# A helical minibinder against a calycin-like β-barrel

The binder covers the outer face of several strands, and their adjoining loops, on a calycin-like β-barrel protein from Cytophagales. This surface mixes hydrophobic patches with small polar side chains and scattered charges.

Target sequence: MKKLFTYSLFLAVLLVNSGAGCGGNKTDDPEPGAQAFLRMKINGKVWTATSKITGVAGKVPGIADQGIISFSGDAGKDNLTVNIYGSTAPGTYIIMPQSAGGSIAALSLSDGSVNGSYLSTKAPGSSLTVKITQASDTRVSGTFSGTLNLEYALGTGTAGPTTVTITDGEFLTID

Starting binder, 64 residues forming two helices: SKRIYKVLKKNLRSFKEALKLMKKELENSKDDEKEEKKETIEKLIEEIERLEKKVEEAEKEESQ

Initially, the binder's first helix runs from target Asp137 and Asp175, past Val56 and Ile104, to Tyr152 and Leu154. The second returns past target Lys122 and Tyr85 to Pro61. All structures and binding effects described here are inferred by computation, not observed in experiments. Substitutions are always in the binder, and each variant is built on and compared with the running best.

## 1. Position 3

Arg3→Lys comes out behind in the prediction, with no reliable placement on the target. The arginine forms a salt bridge with target Asp175 and hydrogen-bonds to Thr54 and the backbones of Gly55 and Asp137. Lysine keeps the charge, but its single amino group probably cannot serve this network as the broad guanidinium does.

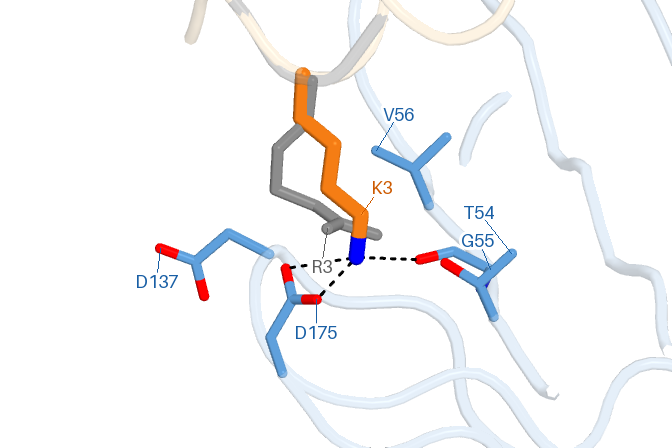
Arg3→Lys near target Thr54, Gly55, Asp137 and Asp175, with the old side chain gray, the new one orange and target residues blue. Only one of the repeated predictions is pictured each time, with dashes for its possible hydrogen bonds; a bond that most other predictions lack is treated as absent in the text.

## 2. Positions 3, 4 and 61

Together, Arg3→Lys, Ile4→Val and Glu61→Lys also come out behind, and the pose is again uncertain. Ile4 had rested against target Val56, Gly58, Val60 and Ile68, and Glu61 against Pro61. Since Lys3 is a setback by itself, the other substitutions cannot be judged.

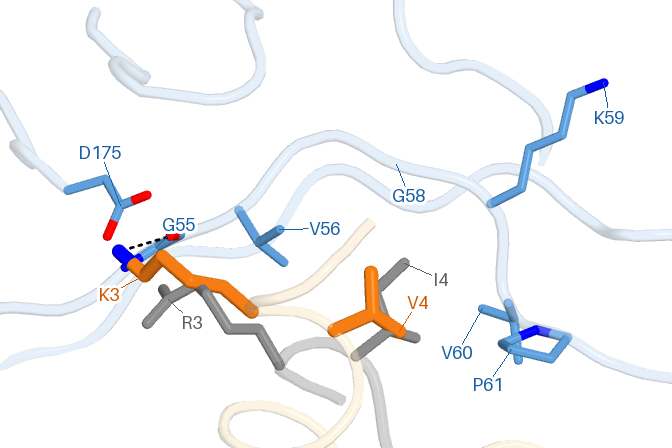
Arg3→Lys and Ile4→Val near target Val56, Gly58, Val60 and Asp175.

## 3. Positions 7, 18 and 43

The prediction puts Val7→Ser, Ala18→Tyr and Lys43→Leu behind, without a trustworthy pose. Serine removes a hydrophobic partner for target Val56, tyrosine adds bulk beside target Tyr152, and leucine removes a positive charge near target Lys122. Either of the first two could plausibly hurt, but neither is isolated.

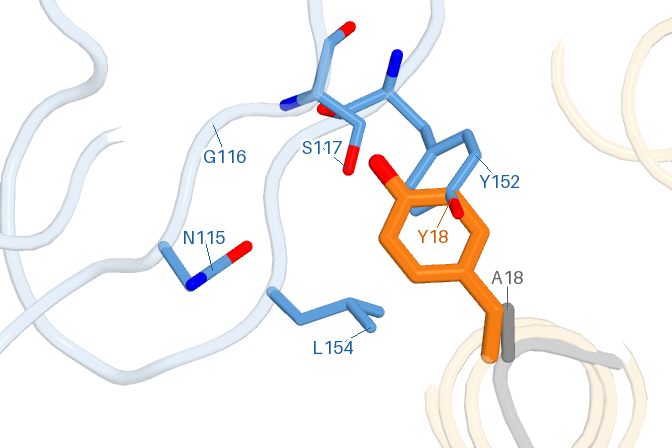
Ala18→Tyr laid onto the earlier design's pose, near target Ser117, Tyr152 and Leu154.

## 4. Position 54

Lys54→Tyr comes out ahead in the prediction and becomes the running best. Lysine lay against target Tyr85 and hydrogen-bonded to the Gly101 backbone. Tyrosine keeps the Tyr85 contact, reaches Val60 and Ile63, and hydrogen-bonds to Gln66, so its ring seems better suited to this greasy patch.

The pose shifts too. Binder Lys10 and Asn11 gain hydrogen bonds to target Ser72 and Ser70, respectively, while Arg3 loses its bond to target Thr54.

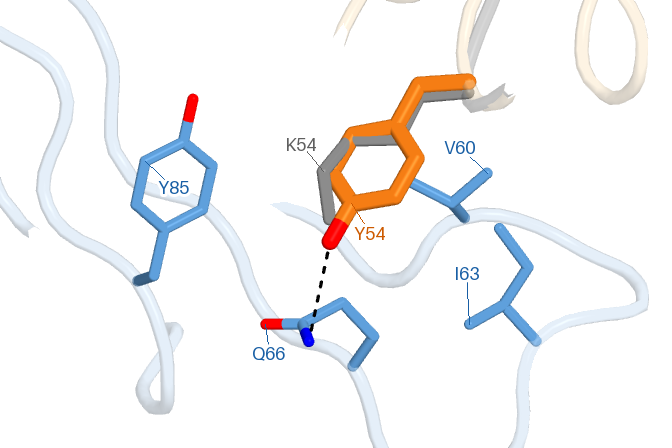
Lys54→Tyr with the old binder laid onto the new pose, near target Val60, Ile63, Gln66 and Tyr85.

## 5. Position 50

With Arg50→Ile, the design moves ahead again in the prediction, and isoleucine is kept. In the shifted pose, arginine touched target Tyr85 and hydrogen-bonded to the Gly101 backbone. Isoleucine retains only the ring contact, while binder Leu8 now meets target Ile68. A compact hydrophobe may fit here well enough to outweigh the lost bond.

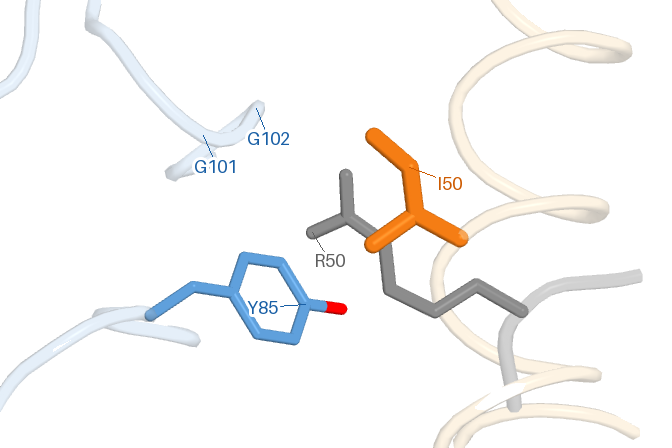
Arg50→Ile near target Tyr85, Gly101 and Gly102.

## 6. Position 57

Glu57→Ala comes out behind in the prediction. Glutamate lies along target Gly62 and Ile63, whereas alanine reaches only Ile63. The shorter side chain probably covers too little of this loop.

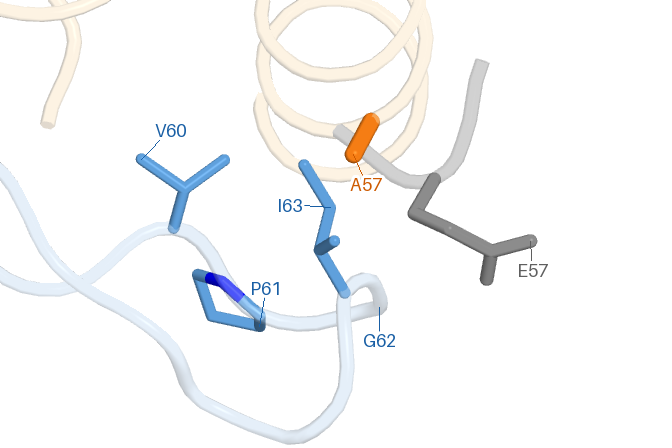
Glu57→Ala near target Val60, Pro61, Gly62 and Ile63.

## 7. Position 4

The prediction places Ile4→Leu ahead, making it the running best. Both isomers contact target Val56 and Gly58, and binder Val7 gains a contact with target Thr54. Leucine's greater helix propensity might help, but the contacts offer little explanation.

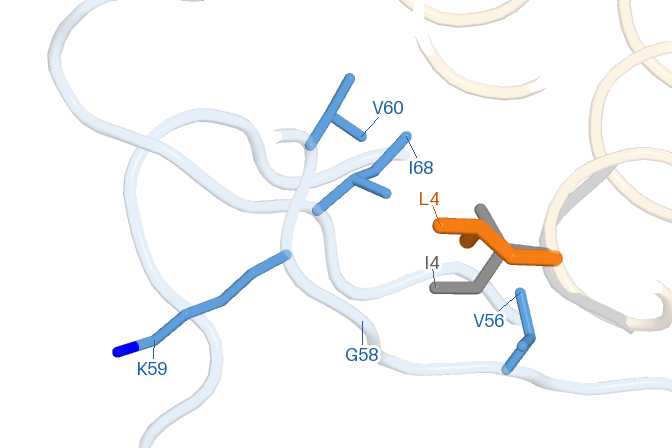
Ile4→Leu near target Val56, Gly58, Val60 and Ile68.

## 8. Position 50

Ile50→Leu comes out far behind in the prediction. Leucine keeps target Tyr85 and adds Gly102, while binder Val7 loses target Thr54. Those small changes do not account for so large a drop. Side-chain shape appears to matter here beyond hydrophobicity alone.

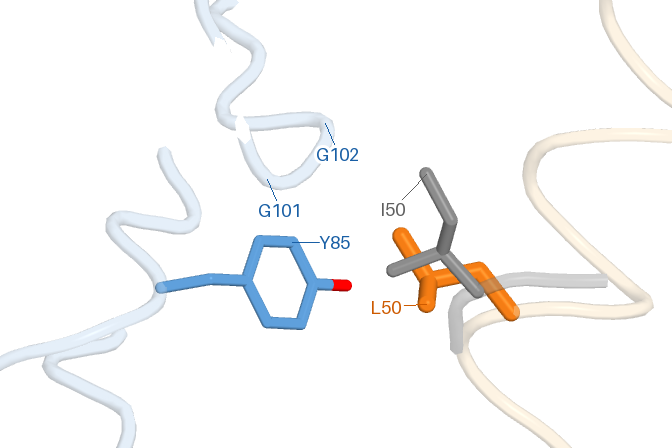
Ile50→Leu near target Tyr85, Gly101 and Gly102.

## 9. Position 15

Phe15→His falls far behind in the prediction. Phenylalanine sits against target Ile104, which histidine only grazes, and the contact between binder Val7 and target Thr54 disappears. The smaller, more polar ring is probably a poor cover for an aliphatic side chain.

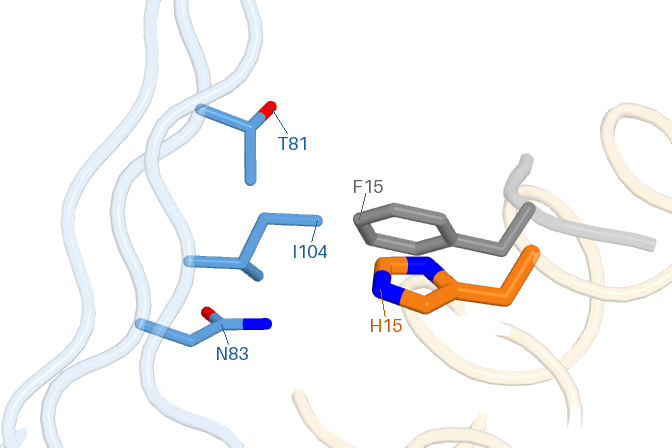
Phe15→His near target Thr81, Asn83 and Ile104.

## 10. Positions 18, 21 and 40

Ala18→His, Leu21→Gly and Thr40→Arg jointly come out ahead in the prediction, and all are carried forward. Where alanine hardly reached target Tyr152, histidine settles among Ala106, Ser108, Ser117 and Leu119, hydrogen-bonding to Ser117. Glycine gives up leucine's contact with target Leu154.

Arginine replaces threonine's hydrogen bond to target Glu151 with a salt bridge and bonds to the Thr121 backbone, although it approaches the like charge of Lys122. Both His18 and Arg40 look useful, but the credit cannot be divided.

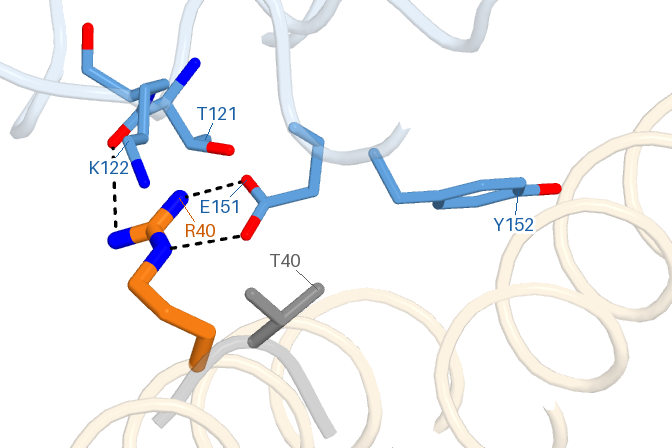
Thr40→Arg near target Thr121, Lys122, Glu151 and Tyr152.

## 11. Position 17

Glu17→Lys comes out about level in the prediction and is not adopted. Either residue only brushes target Tyr152, so the reversed charge probably has no partner to act on.

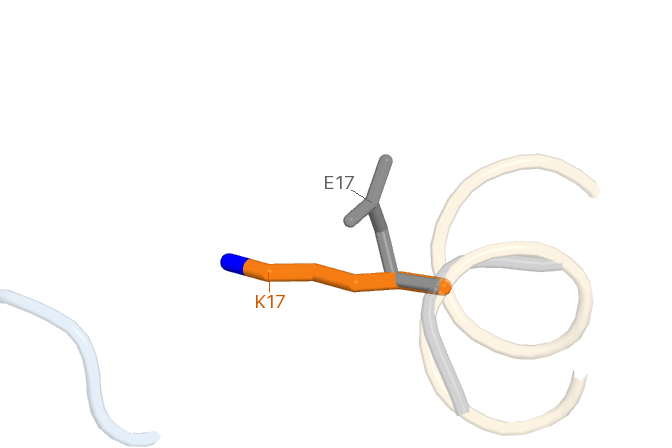
Glu17→Lys, with no target residue close enough to be drawn.

## 12. Position 57

Glu57→Leu leaves the prediction essentially unchanged, and glutamate stays. Both residues lie against target Val60 and Ile63. Considered alongside the alanine variant, this suggests that reach matters more here than charge.

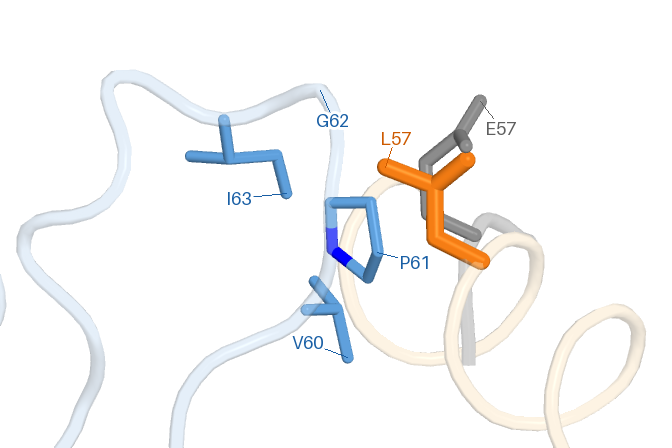
Glu57→Leu near target Val60, Pro61, Gly62 and Ile63.

## 13. Position 47

Glu47→Pro comes out neither ahead nor behind in the prediction and is set aside. Glutamate touches target Gly102, Ile104 and Thr121. Proline keeps Ile104 and gains a backbone hydrogen bond to Tyr85, while binder Asn11 trades its bond to target Asn83 for one to Ser72. These exchanges may balance, though proline within a helix remains a folding risk.

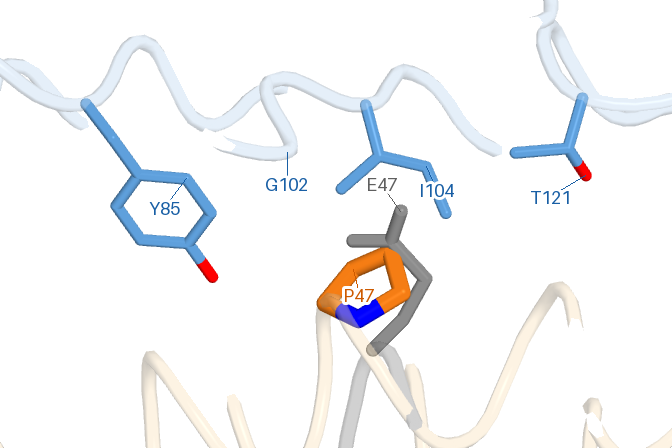
Glu47→Pro near target Tyr85, Gly102, Ile104 and Thr121.

## 14. Position 21

The prediction has Gly21→Tyr coming out behind. Tyrosine contacts target Tyr152 and Leu154, where glycine scarcely touched Tyr152, but binder Phe15 loses its contact with target Asn83. The bulky ring may disturb how the first helix sits.

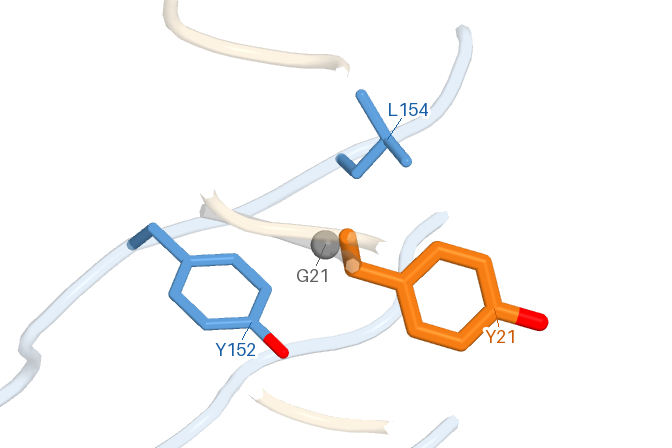
Gly21→Tyr near target Tyr152 and Leu154.

## 15. Positions 14, 44 and 58

Ser14→Thr, Leu44→Val and Ala58→Phe come out ahead in the prediction, giving a new running best. Position 14 remains only loosely beside target Asn79 and Thr81, as does position 44 beside Ile104. Phenylalanine, however, covers target Val60 and Pro61, extending well beyond alanine's faint contact with Val60. Binder Glu36 also gains a salt bridge to target Lys122. The added hydrophobic cover is the likeliest contributor, though it is not tested alone.

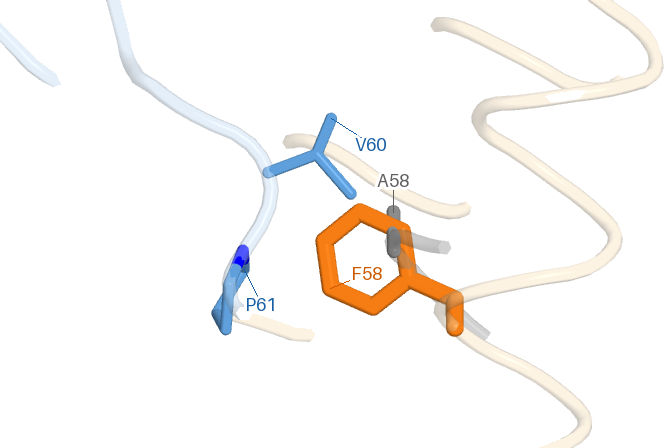
Ala58→Phe near target Val60 and Pro61.

## 16. Position 25

Glu25→Phe ends up far behind in the prediction, and the binder no longer has a dependable pose. Glutamate rests against target Tyr152. A rigid ring may not fit this edge of the interface, but without a credible structure the cause is unclear.

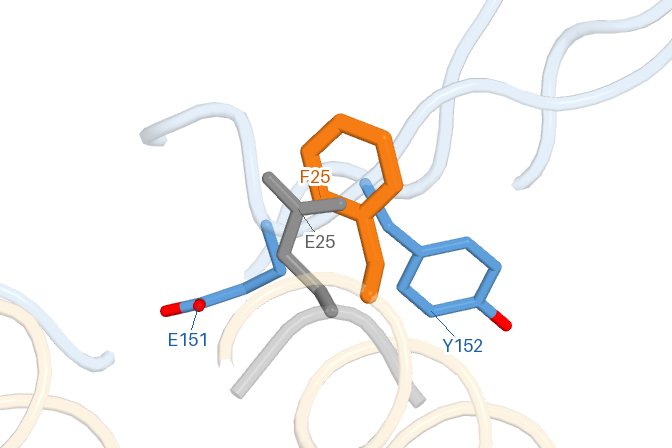
Glu25→Phe laid onto the earlier design's pose, near target Glu151 and Tyr152.

## 17. Position 46

The prediction is about even for Glu46→Leu, which is not kept. Glutamate skims target Gly101 and Gly102, and leucine skims only Gly102, so it probably buries little. The salt bridge from binder Glu36 to target Lys122 disappears without evident cost.

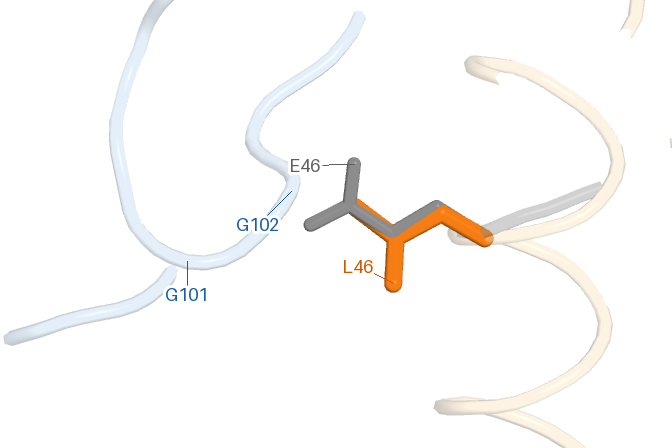
Glu46→Leu near target Gly101 and Gly102.

## 18. Position 1

Ser1→Asn draws level in the prediction, so serine remains. Its hydrogen bond to target Asp137 gives way to a glancing contact. A bond at the chain's presumably mobile end seems to contribute little.

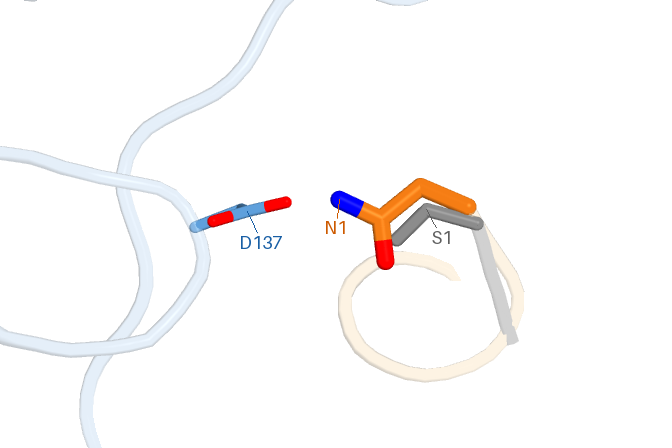
Ser1→Asn near target Asp137.

## 19. Positions 4, 53 and 61

Leu4→Ile, Lys53→Glu and Glu61→Met together come out roughly level in the prediction and are not retained. Isoleucine keeps target Val56 but loses Gly58, while positions 53 and 61 still touch target Ile63 and Pro61, respectively. Binder Ser1 loses its bond to target Asp137. Since leucine earlier came out ahead of isoleucine, opposing effects could be hidden here.

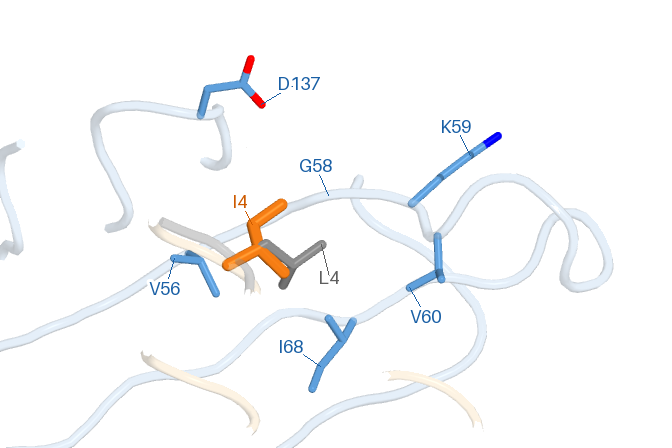
Leu4→Ile near target Val56, Gly58, Val60 and Ile68.

## The resulting design

The overall best is variant 15, which comes out far ahead of the start in the prediction and has a confidently modelled interface. It carries Ile4→Leu, Ser14→Thr, Ala18→His, Leu21→Gly, Thr40→Arg, Leu44→Val, Arg50→Ile, Lys54→Tyr and Ala58→Phe.

Final binder sequence: SKRLYKVLKKNLRTFKEHLKGMKKELENSKDDEKEEKKERIEKVIEEIEILEKYVEEFEKEESQ

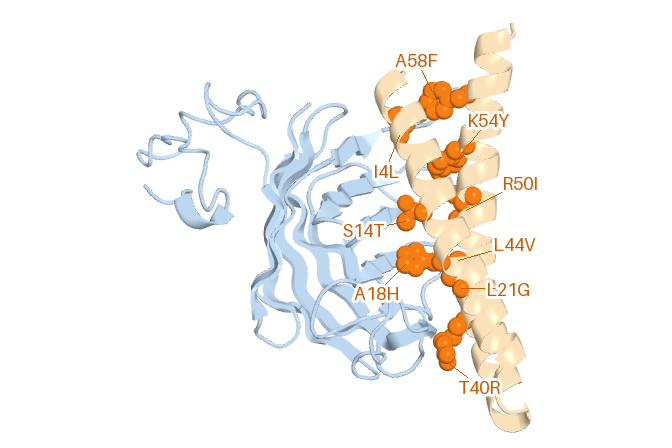
The whole final complex, with the target pale blue, the binder pale orange and side chains that differ from the start as orange spheres.

## What this target wants from a binder

The predictions favor well-fitted hydrophobic cover for target Val60, Ile63 and Tyr85. On the binder, that means tyrosine at 54, isoleucine at 50 and a side chain longer than alanine at 57. They also favor Phe15 over target Ile104 and Leu4 against target Val56.

The clearest polar anchor is binder Arg3, engaging target Asp175 and nearby backbone. Binder His18 between target Ser108 and Ser117, Arg40 at target Glu151, and Phe58 over target Val60 and Pro61 are supported only as parts of combined changes. Binder positions 1, 17 and 46 tolerate the replacements tried.

The predictions argue against seemingly conservative swaps such as Arg3→Lys, Phe15→His and Ile50→Leu, and against adding tyrosine at 21 or phenylalanine at 25 near target Tyr152. On this surface, they favor side chains of the right shape over ones that merely touch more of the target.